# A nanobody against a DUF7673 family protein

Our target is a DUF7673 family protein from Shimia thalassica, or possibly one domain of it. The site combines a helical surface rich in acidic residues with loops carrying aromatic side chains.

Here is the target: MSKRTLMNNLNLEKISHRTTVQNSYDSLYEFAVRHDTPSSRVAGDVILATYNSETFKFDFHEIHSLSTVNIRAVLTILANHLKTREDAVEYLSEDQIDRLKVSRGFPAHTEFLQTGCTSEG

And here is our starting nanobody: QVQLVESGGGLVQAGDSLRLSCAASGRTFGNLRVGWFRQAPGKERERVASISSSGSDIDYADSVKGRFTISRDNAKRTLYLQMNTLKPEDTAVYYCAAKKSSRKIYWGQGTQVTVSS

Folding the sequences together gives this model.
């Protein structure tokens, strides 16, 4: 295997991984918003935990109630988050994240921080 | 990670118009709420305008409503601020900002706008 071929294979693997993570987020998000069940709620909670784990938790017990496909999607986005520190906005829009937040009683943040916002960025 | 670079600032007279641009790096620009802030010397940084990722939710500070228009082009990864009917009190450094999470905001380096009477 030439160095050029090896580098091409590594690039294809990175694209394939990003696509797999993207598809996992899309599948879980669609499941989370199209249904109103404990299973769909935990799918959304996992997404939110990869957005802000200090605020959003998920019930690990409820992961057992997911289909095998959805369990794989959960494991994919968690593994990616832990390995890369990418959060959900790398794959879902803030509008999509806000929909999940609002359905759980959290405010959609339509403004940045208040006047005098000099917080670190 | 997102980097933001503002442009389009300058010296203008009261009543003039000016258009600011903010070029973003990073593939996630279209996922983020973004906005314009400004800071006059000796004053706190204040929100001017913000716009949601889809463009469907827009906020303006009361002091600029009807005069300023925020817009975005997600394909070009660019945020705009059209500033009409400029007043001396609009004089400030204008910053582009992108909200990543409830706790983290990406900031640009700023562009100076000076409005002479």
């Amino acid at each position: 295997m030439s160095k050029r071929t090896l580098m091409n294979n590594l690039n294809l693997e990175k694209i394939s991984h990003r696509t797999t993570v993207q598809n996992s987020y899309d599948s879980l998000y669609e499941f989370a918003v199209r249904h109103d069940t404990p299973s769909s709620r935990v799918a959304g909670d996992v997404i939110l935990a990869t957005y802000n784990s200090e605020t959003f938790k998920f019930d690990f017990h409820e992961i057992h109630s997911l289909s095998t496909v959805n369990i794989r999607a959960v494991l994919t986005i968690l593994a990616n988050h832990l390995k890369t520190r990418e959060d959900a906005v790398e794959y879902l829009s803030e509008d999509q994240i806000d929909r999940l937040k609002v359905s759980r009683g959290f405010p959609a943040h339509t403004e940045f921080l208040q006047t005098g916002c000099t917080s670190e960025g | 990670q997102v980097q933001l670079v503002e442009s389009g600032g300058g010296l203008v007279q009261a009543g003039d118009s000016l258009r600011l641009s903010c070029a973003a790096s990073g593939r996630t620009f279209g996922n983020l709420r973004v906005g314009w802030f400004r800071q006059a010397p000796g004053k706190e940084r204040e929100r001017v305008a913000s716009i949601s990722s889809s463009g469907s939710d827009i906020d303006y500070a009361d002091s600029v409503k009807g005069r300023f228009t925020i817009s975005r082009d997600n394909a070009k990864r660019t945020l705009y601020l059209q500033m009409n009917t400029l007043k001396p009190e609009d004089t400030a450094v204008y910053y582009c900002a992108a909200k990543k999470s409830s706790r983290k905001i990406y900031w640009g380096q700023g562009t100076q706008v000076t409005v002479s009477s």

Every structure and outcome we discuss is a computed prediction, untested by experiment. Numbering is sequential along each chain, with no antibody scheme. Each mutant is built on the best design so far, which we call the parent, and judged against it.

## CDR3 and CDR2

We begin with p.Lys99Arg in CDR3, where predicted binding is about unchanged. The binder's Lys99 forms a salt bridge with target Glu94 but sits near the target's positive Lys101. Arginine trades that bridge for a hydrogen bond to target His109, and still rests against His109 and Phe112. We keep lysine.

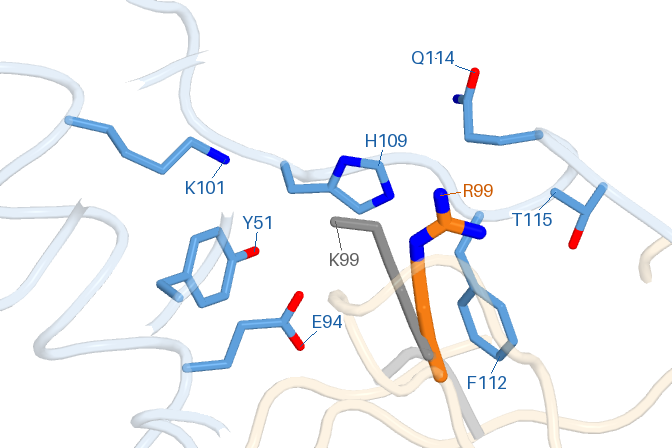
Here is p.Lys99Arg, with the old side chain gray, the new one orange, and target residues, including Glu94, Lys101 and His109, blue. These views use one predicted model apiece and draw its polar contacts as dashes; a bond that most other predictions lack is treated as absent in the text.

Adding p.Ile105Val should make binding little different. The shorter side chain still touches target Phe112 but lets go of Cys117, while its backbone bonds to that of target Glu120. The parent stays.

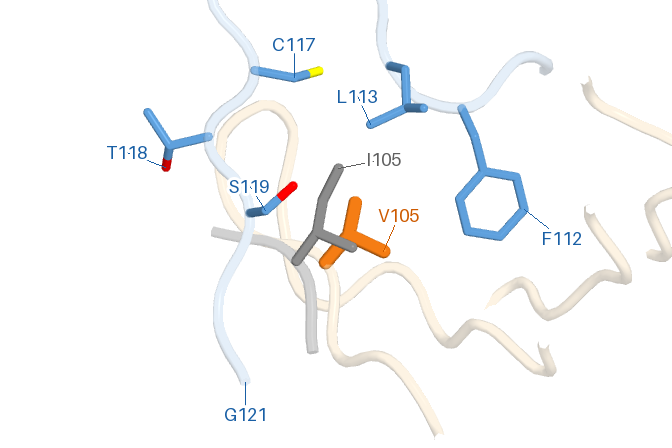
We see p.Ile105Val beside target Phe112 and Cys117.

With p.Lys99Tyr, the binder is predicted to grip worse. Lysine's salt bridge to target Glu94 is no longer possible, and the ring may fit poorly, but there is no reliable pose to check.

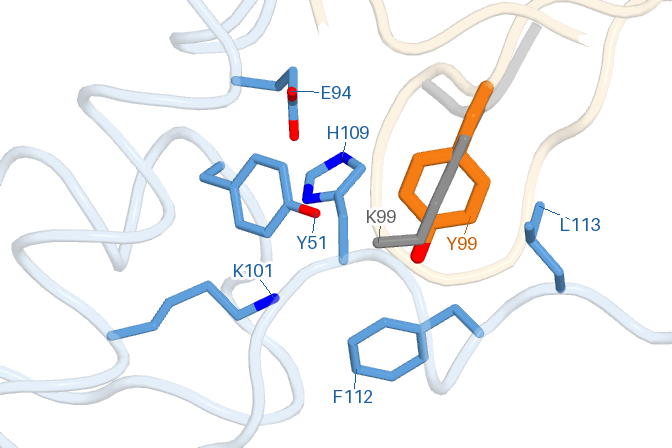
This is p.Lys99Tyr among target Glu94, His109 and Phe112.

In CDR2, modelled binding after p.Ser54Asn is essentially unchanged. Like serine, asparagine bonds to target Asp95 through both backbone and side chain, so either small polar residue seems to serve. We retain serine.

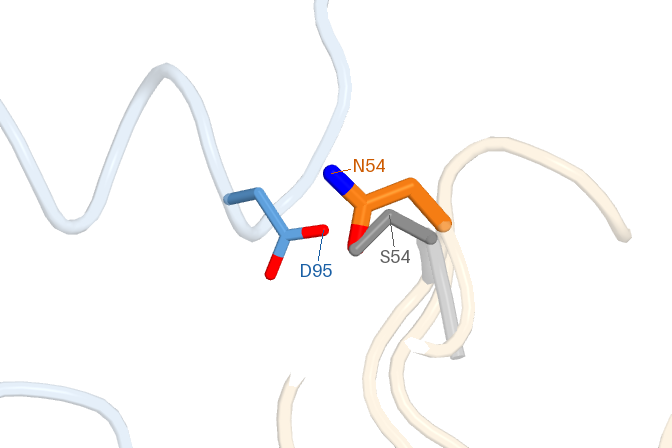
Here p.Ser54Asn appears with target Asp95.

Adding p.Ser102Asp/p.Ile105Val is expected to make binding tighter. The binder's Ser102 hydrogen-bonds to target Asn52. Aspartate keeps that bond, adds hydrogen bonding and packing with target Tyr51, and forms a salt bridge with target Lys101. Val105 holds on to target Phe112 and Cys117 and adds a backbone bond to Thr118. Since valine alone makes little difference, aspartate probably drives the gain, though they may cooperate. Both enter the new parent.

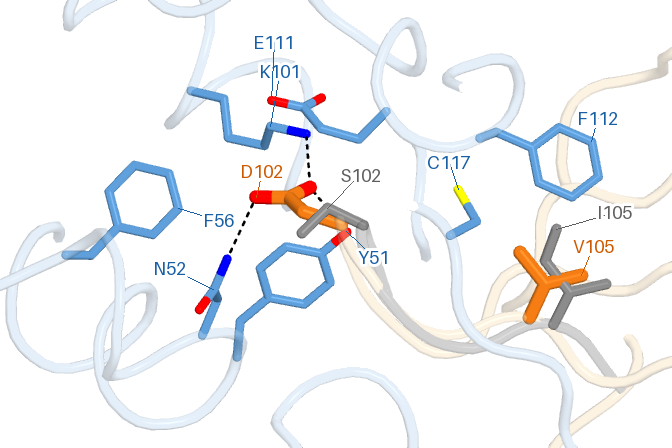
We see p.Ser102Asp/p.Ile105Val with target Tyr51, Asn52, Lys101 and Phe112.

## Around the target's His109 and Phe112

With p.Gly35Asp in CDR1, the modelled grip is worse. Glycine only grazes target Phe112. Aspartate presses against it, and the binder's Ser50 loses its own contact with the ring. A carboxylate is probably costly to bury against this nonpolar surface, and we keep glycine.

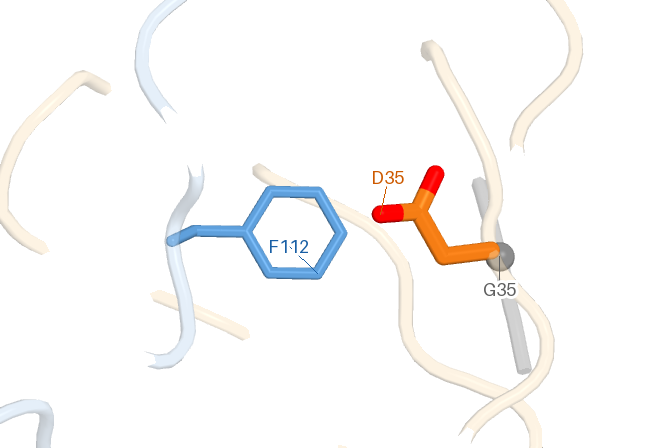
This is p.Gly35Asp next to target Phe112.

Predicted binding after p.Lys99Glu is improved. Reversing the charge gives up the bridge to target Glu94, but also removes a positive charge from beside target Lys101. Glutamate hydrogen-bonds to the target's His109 and Leu113 backbone, and stays against Phe112. The pose shifts too: binder Arg33 gains a salt bridge to target Asp98, although it now lies near Lys101 itself. The benefit may come from this whole rearrangement. We carry Glu99 forward.

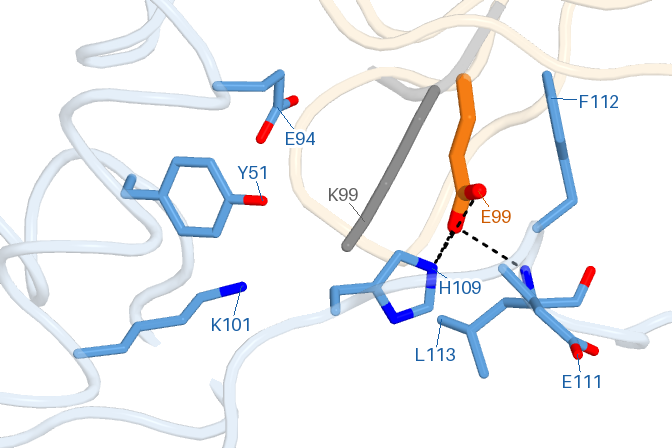
Here is p.Lys99Glu with target Glu94, Lys101, His109 and Leu113.

## The acidic helix and its neighbors

Adding p.Arg33Phe is expected to make binding far weaker. In the parent, this CDR1 arginine forms salt bridges with target Glu94 and Asp98. Phenylalanine lies against target Glu94, His109 and Leu113, but packing apparently cannot replace charge pairing on so acidic a surface. Arginine stays.

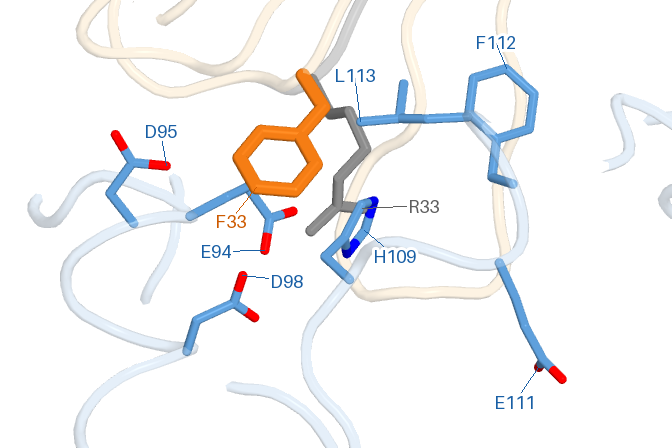
We see p.Arg33Phe with target Glu94, Asp98 and His109.

With p.Ser53Gly/p.Ala98Gly, the predicted grip is far worse. The binder's Ser53 hydrogen-bonds to both side chain and backbone of target Asp95, while its Ala98 just brushes target Phe112. The mutant cannot be placed with confidence. A lost hydroxyl or a looser backbone could be responsible, and we cannot separate the substitutions. Neither is kept.

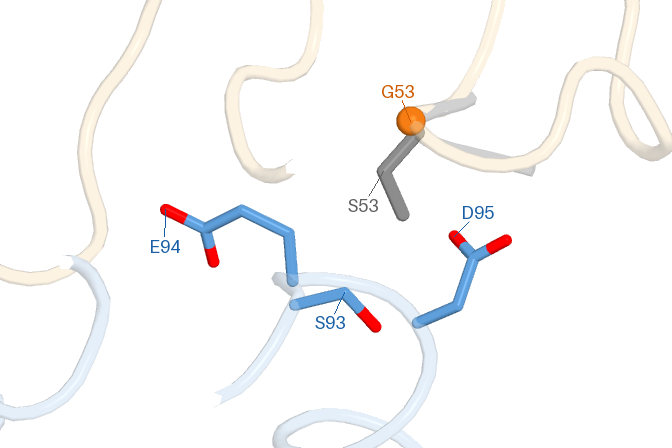
The p.Ser53Gly substitution is laid onto the parent's pose, near target Ser93, Glu94 and Asp95.

Computed binding after p.Val34Ala in CDR1 is improved. Valine and alanine both make only glancing contact with target Phe112, so the contacts do not explain the gain. Ala34 joins the parent.

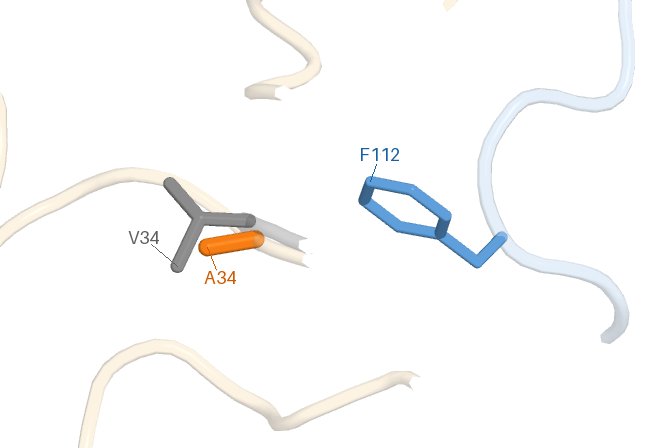
This is p.Val34Ala with target Phe112.

Adding p.Ala97Tyr at the base of CDR3 is predicted to weaken binding. Alanine sits against target Phe112, whereas tyrosine meets Leu113 instead. The binder's Phe37 and Glu99 both lose Phe112, and Glu99 loses its bond to target His109. The larger ring seems to disturb its neighbors, despite new hydrogen bonds elsewhere. We keep alanine.

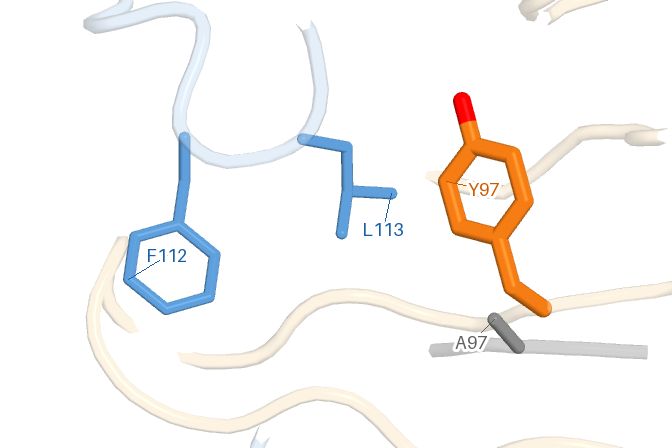
Here is p.Ala97Tyr beside target Phe112 and Leu113.

With p.Ser53Tyr, the binder is expected to grip far worse. No dependable pose emerges, but tyrosine's hydroxyl presumably lies too far out to reproduce serine's bonding to target Asp95. Serine remains.

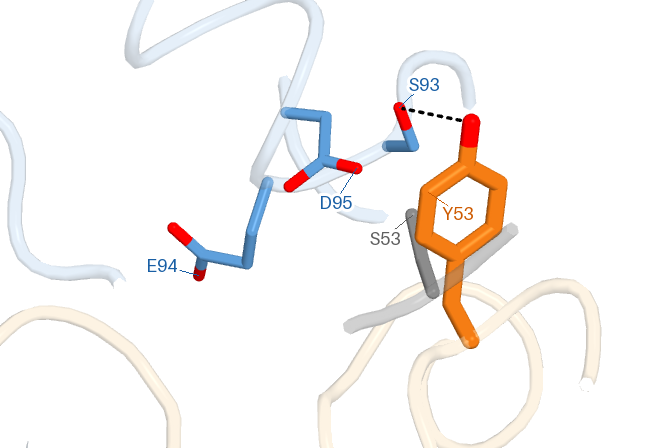
We see p.Ser53Tyr near target Ser93, Glu94 and Asp95.

Predicted binding after p.Arg33Lys is reduced. Lysine keeps the salt bridge to target Asp98 and still touches Glu94 and His109, but the bridge to Glu94 disappears. The penalty is smaller than with phenylalanine, suggesting that positive charge helps and that arginine's broad guanidinium group spans the acids better. The parent stands.

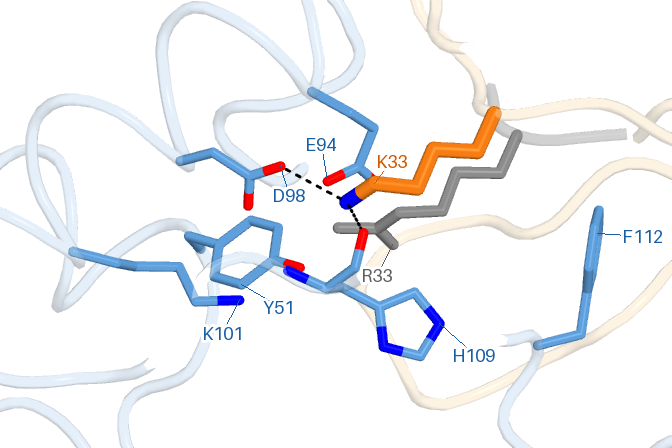
This is p.Arg33Lys with target Glu94, Asp98 and His109.

Adding p.Glu99Ile is expected to make binding far weaker. Isoleucine still touches target Phe112, but its side chain cannot hydrogen-bond to His109 or the Leu113 backbone. The binder's Arg33 also loses its bridges to target Glu94 and Asp98, so glutamate may help hold the pose that arginine needs. We keep Glu99.

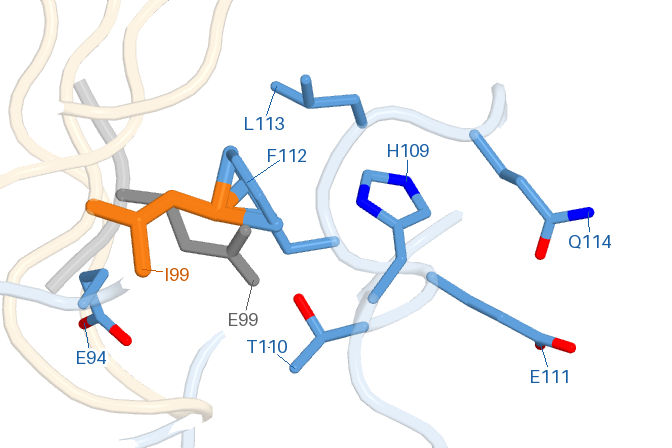
Here is p.Glu99Ile among target His109, Phe112 and Leu113.

## From the target's Val89 to Asp95

With p.Leu32Phe/p.Ala98Gly, the modelled grip is far worse. In the parent, Leu32 nestles against target Val89 and Ala98 skims target Phe112. The mutant has no trustworthy pose. Crowding by the ring and flexibility from glycine are both plausible causes, but neither substitution is tested alone. Both are dropped.

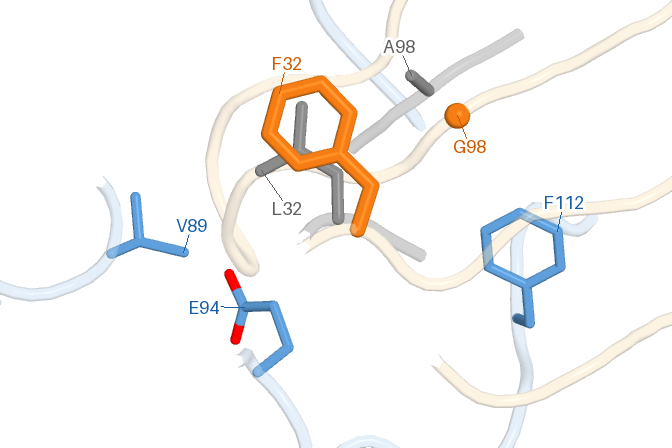
We see p.Leu32Phe/p.Ala98Gly with target Val89, Glu94 and Phe112.

Computed binding after p.Leu32Gly is sharply reduced. Glycine removes the side chain that meets target Val89 and may also loosen CDR1, though the pose is too uncertain to tell. Leucine stays.

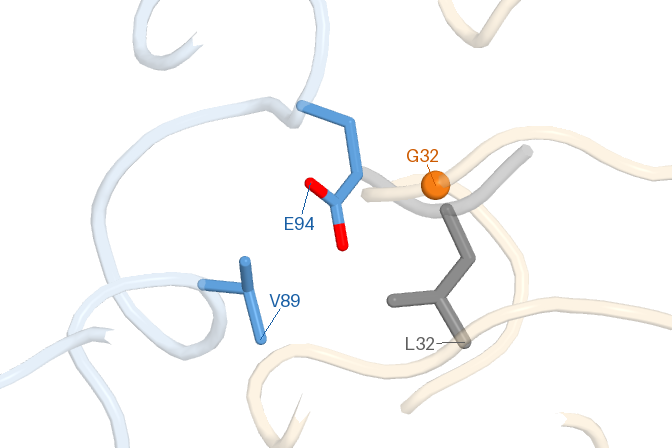
Here p.Leu32Gly is laid onto the parent's pose, beside target Val89 and Glu94.

Adding p.Ser53Gly/p.Ser54Val is predicted to make binding far weaker. Both serines hydrogen-bond to target Asp95, and neither replacement has a side chain that can. That loss is a likely cause, but we have no firm pose and cannot apportion the effect. The serines remain.

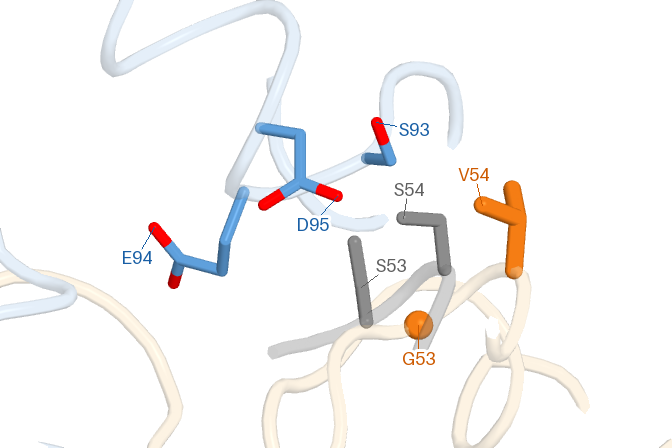
This is p.Ser53Gly/p.Ser54Val near target Ser93, Glu94 and Asp95.

## The whole interface

Our best design carries p.Val34Ala/p.Lys99Glu/p.Ser102Asp/p.Ile105Val. It is predicted to bind far better than the start, with moderate confidence in its modelled interface.

Here is its sequence: QVQLVESGGGLVQAGDSLRLSCAASGRTFGNLRAGWFRQAPGKERERVASISSSGSDIDYADSVKGRFTISRDNAKRTLYLQMNTLKPEDTAVYYCAAEKSDRKVYWGQGTQVTVSS

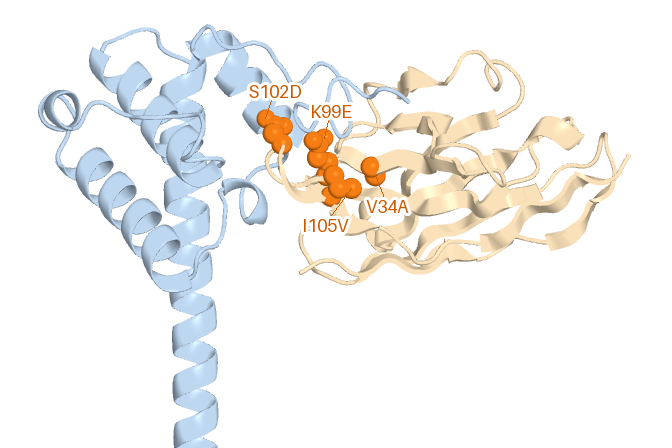
The complex shows the target in pale blue and the binder in pale orange, with side chains that differ from the start as orange spheres.

So what does this target want? Along its helical surface, the predictions favor arginine at binder position 33 to pair with target Glu94 and Asp98. They favor small hydrogen-bonding residues facing target Asp95, namely serine at 53 and serine or asparagine at 54, and leucine at 32 against target Val89.

In CDR3 they favor acids, even though much of the site is itself acidic: glutamate at 99 for the target's His109 and Leu113 backbone, and probably aspartate at 102 for its Tyr51 and Lys101. Charge is best matched residue by residue. Around target Phe112, where the binder's framework Phe37 also rests, they favor alanine at 34 and 97, while isoleucine and valine do about equally well at 105.

The predictions argue against aspartate at binder position 35, tyrosine at 53, 97 or 99, isoleucine at 99, glycine at 32, and trading Arg33 for a ring or even for lysine.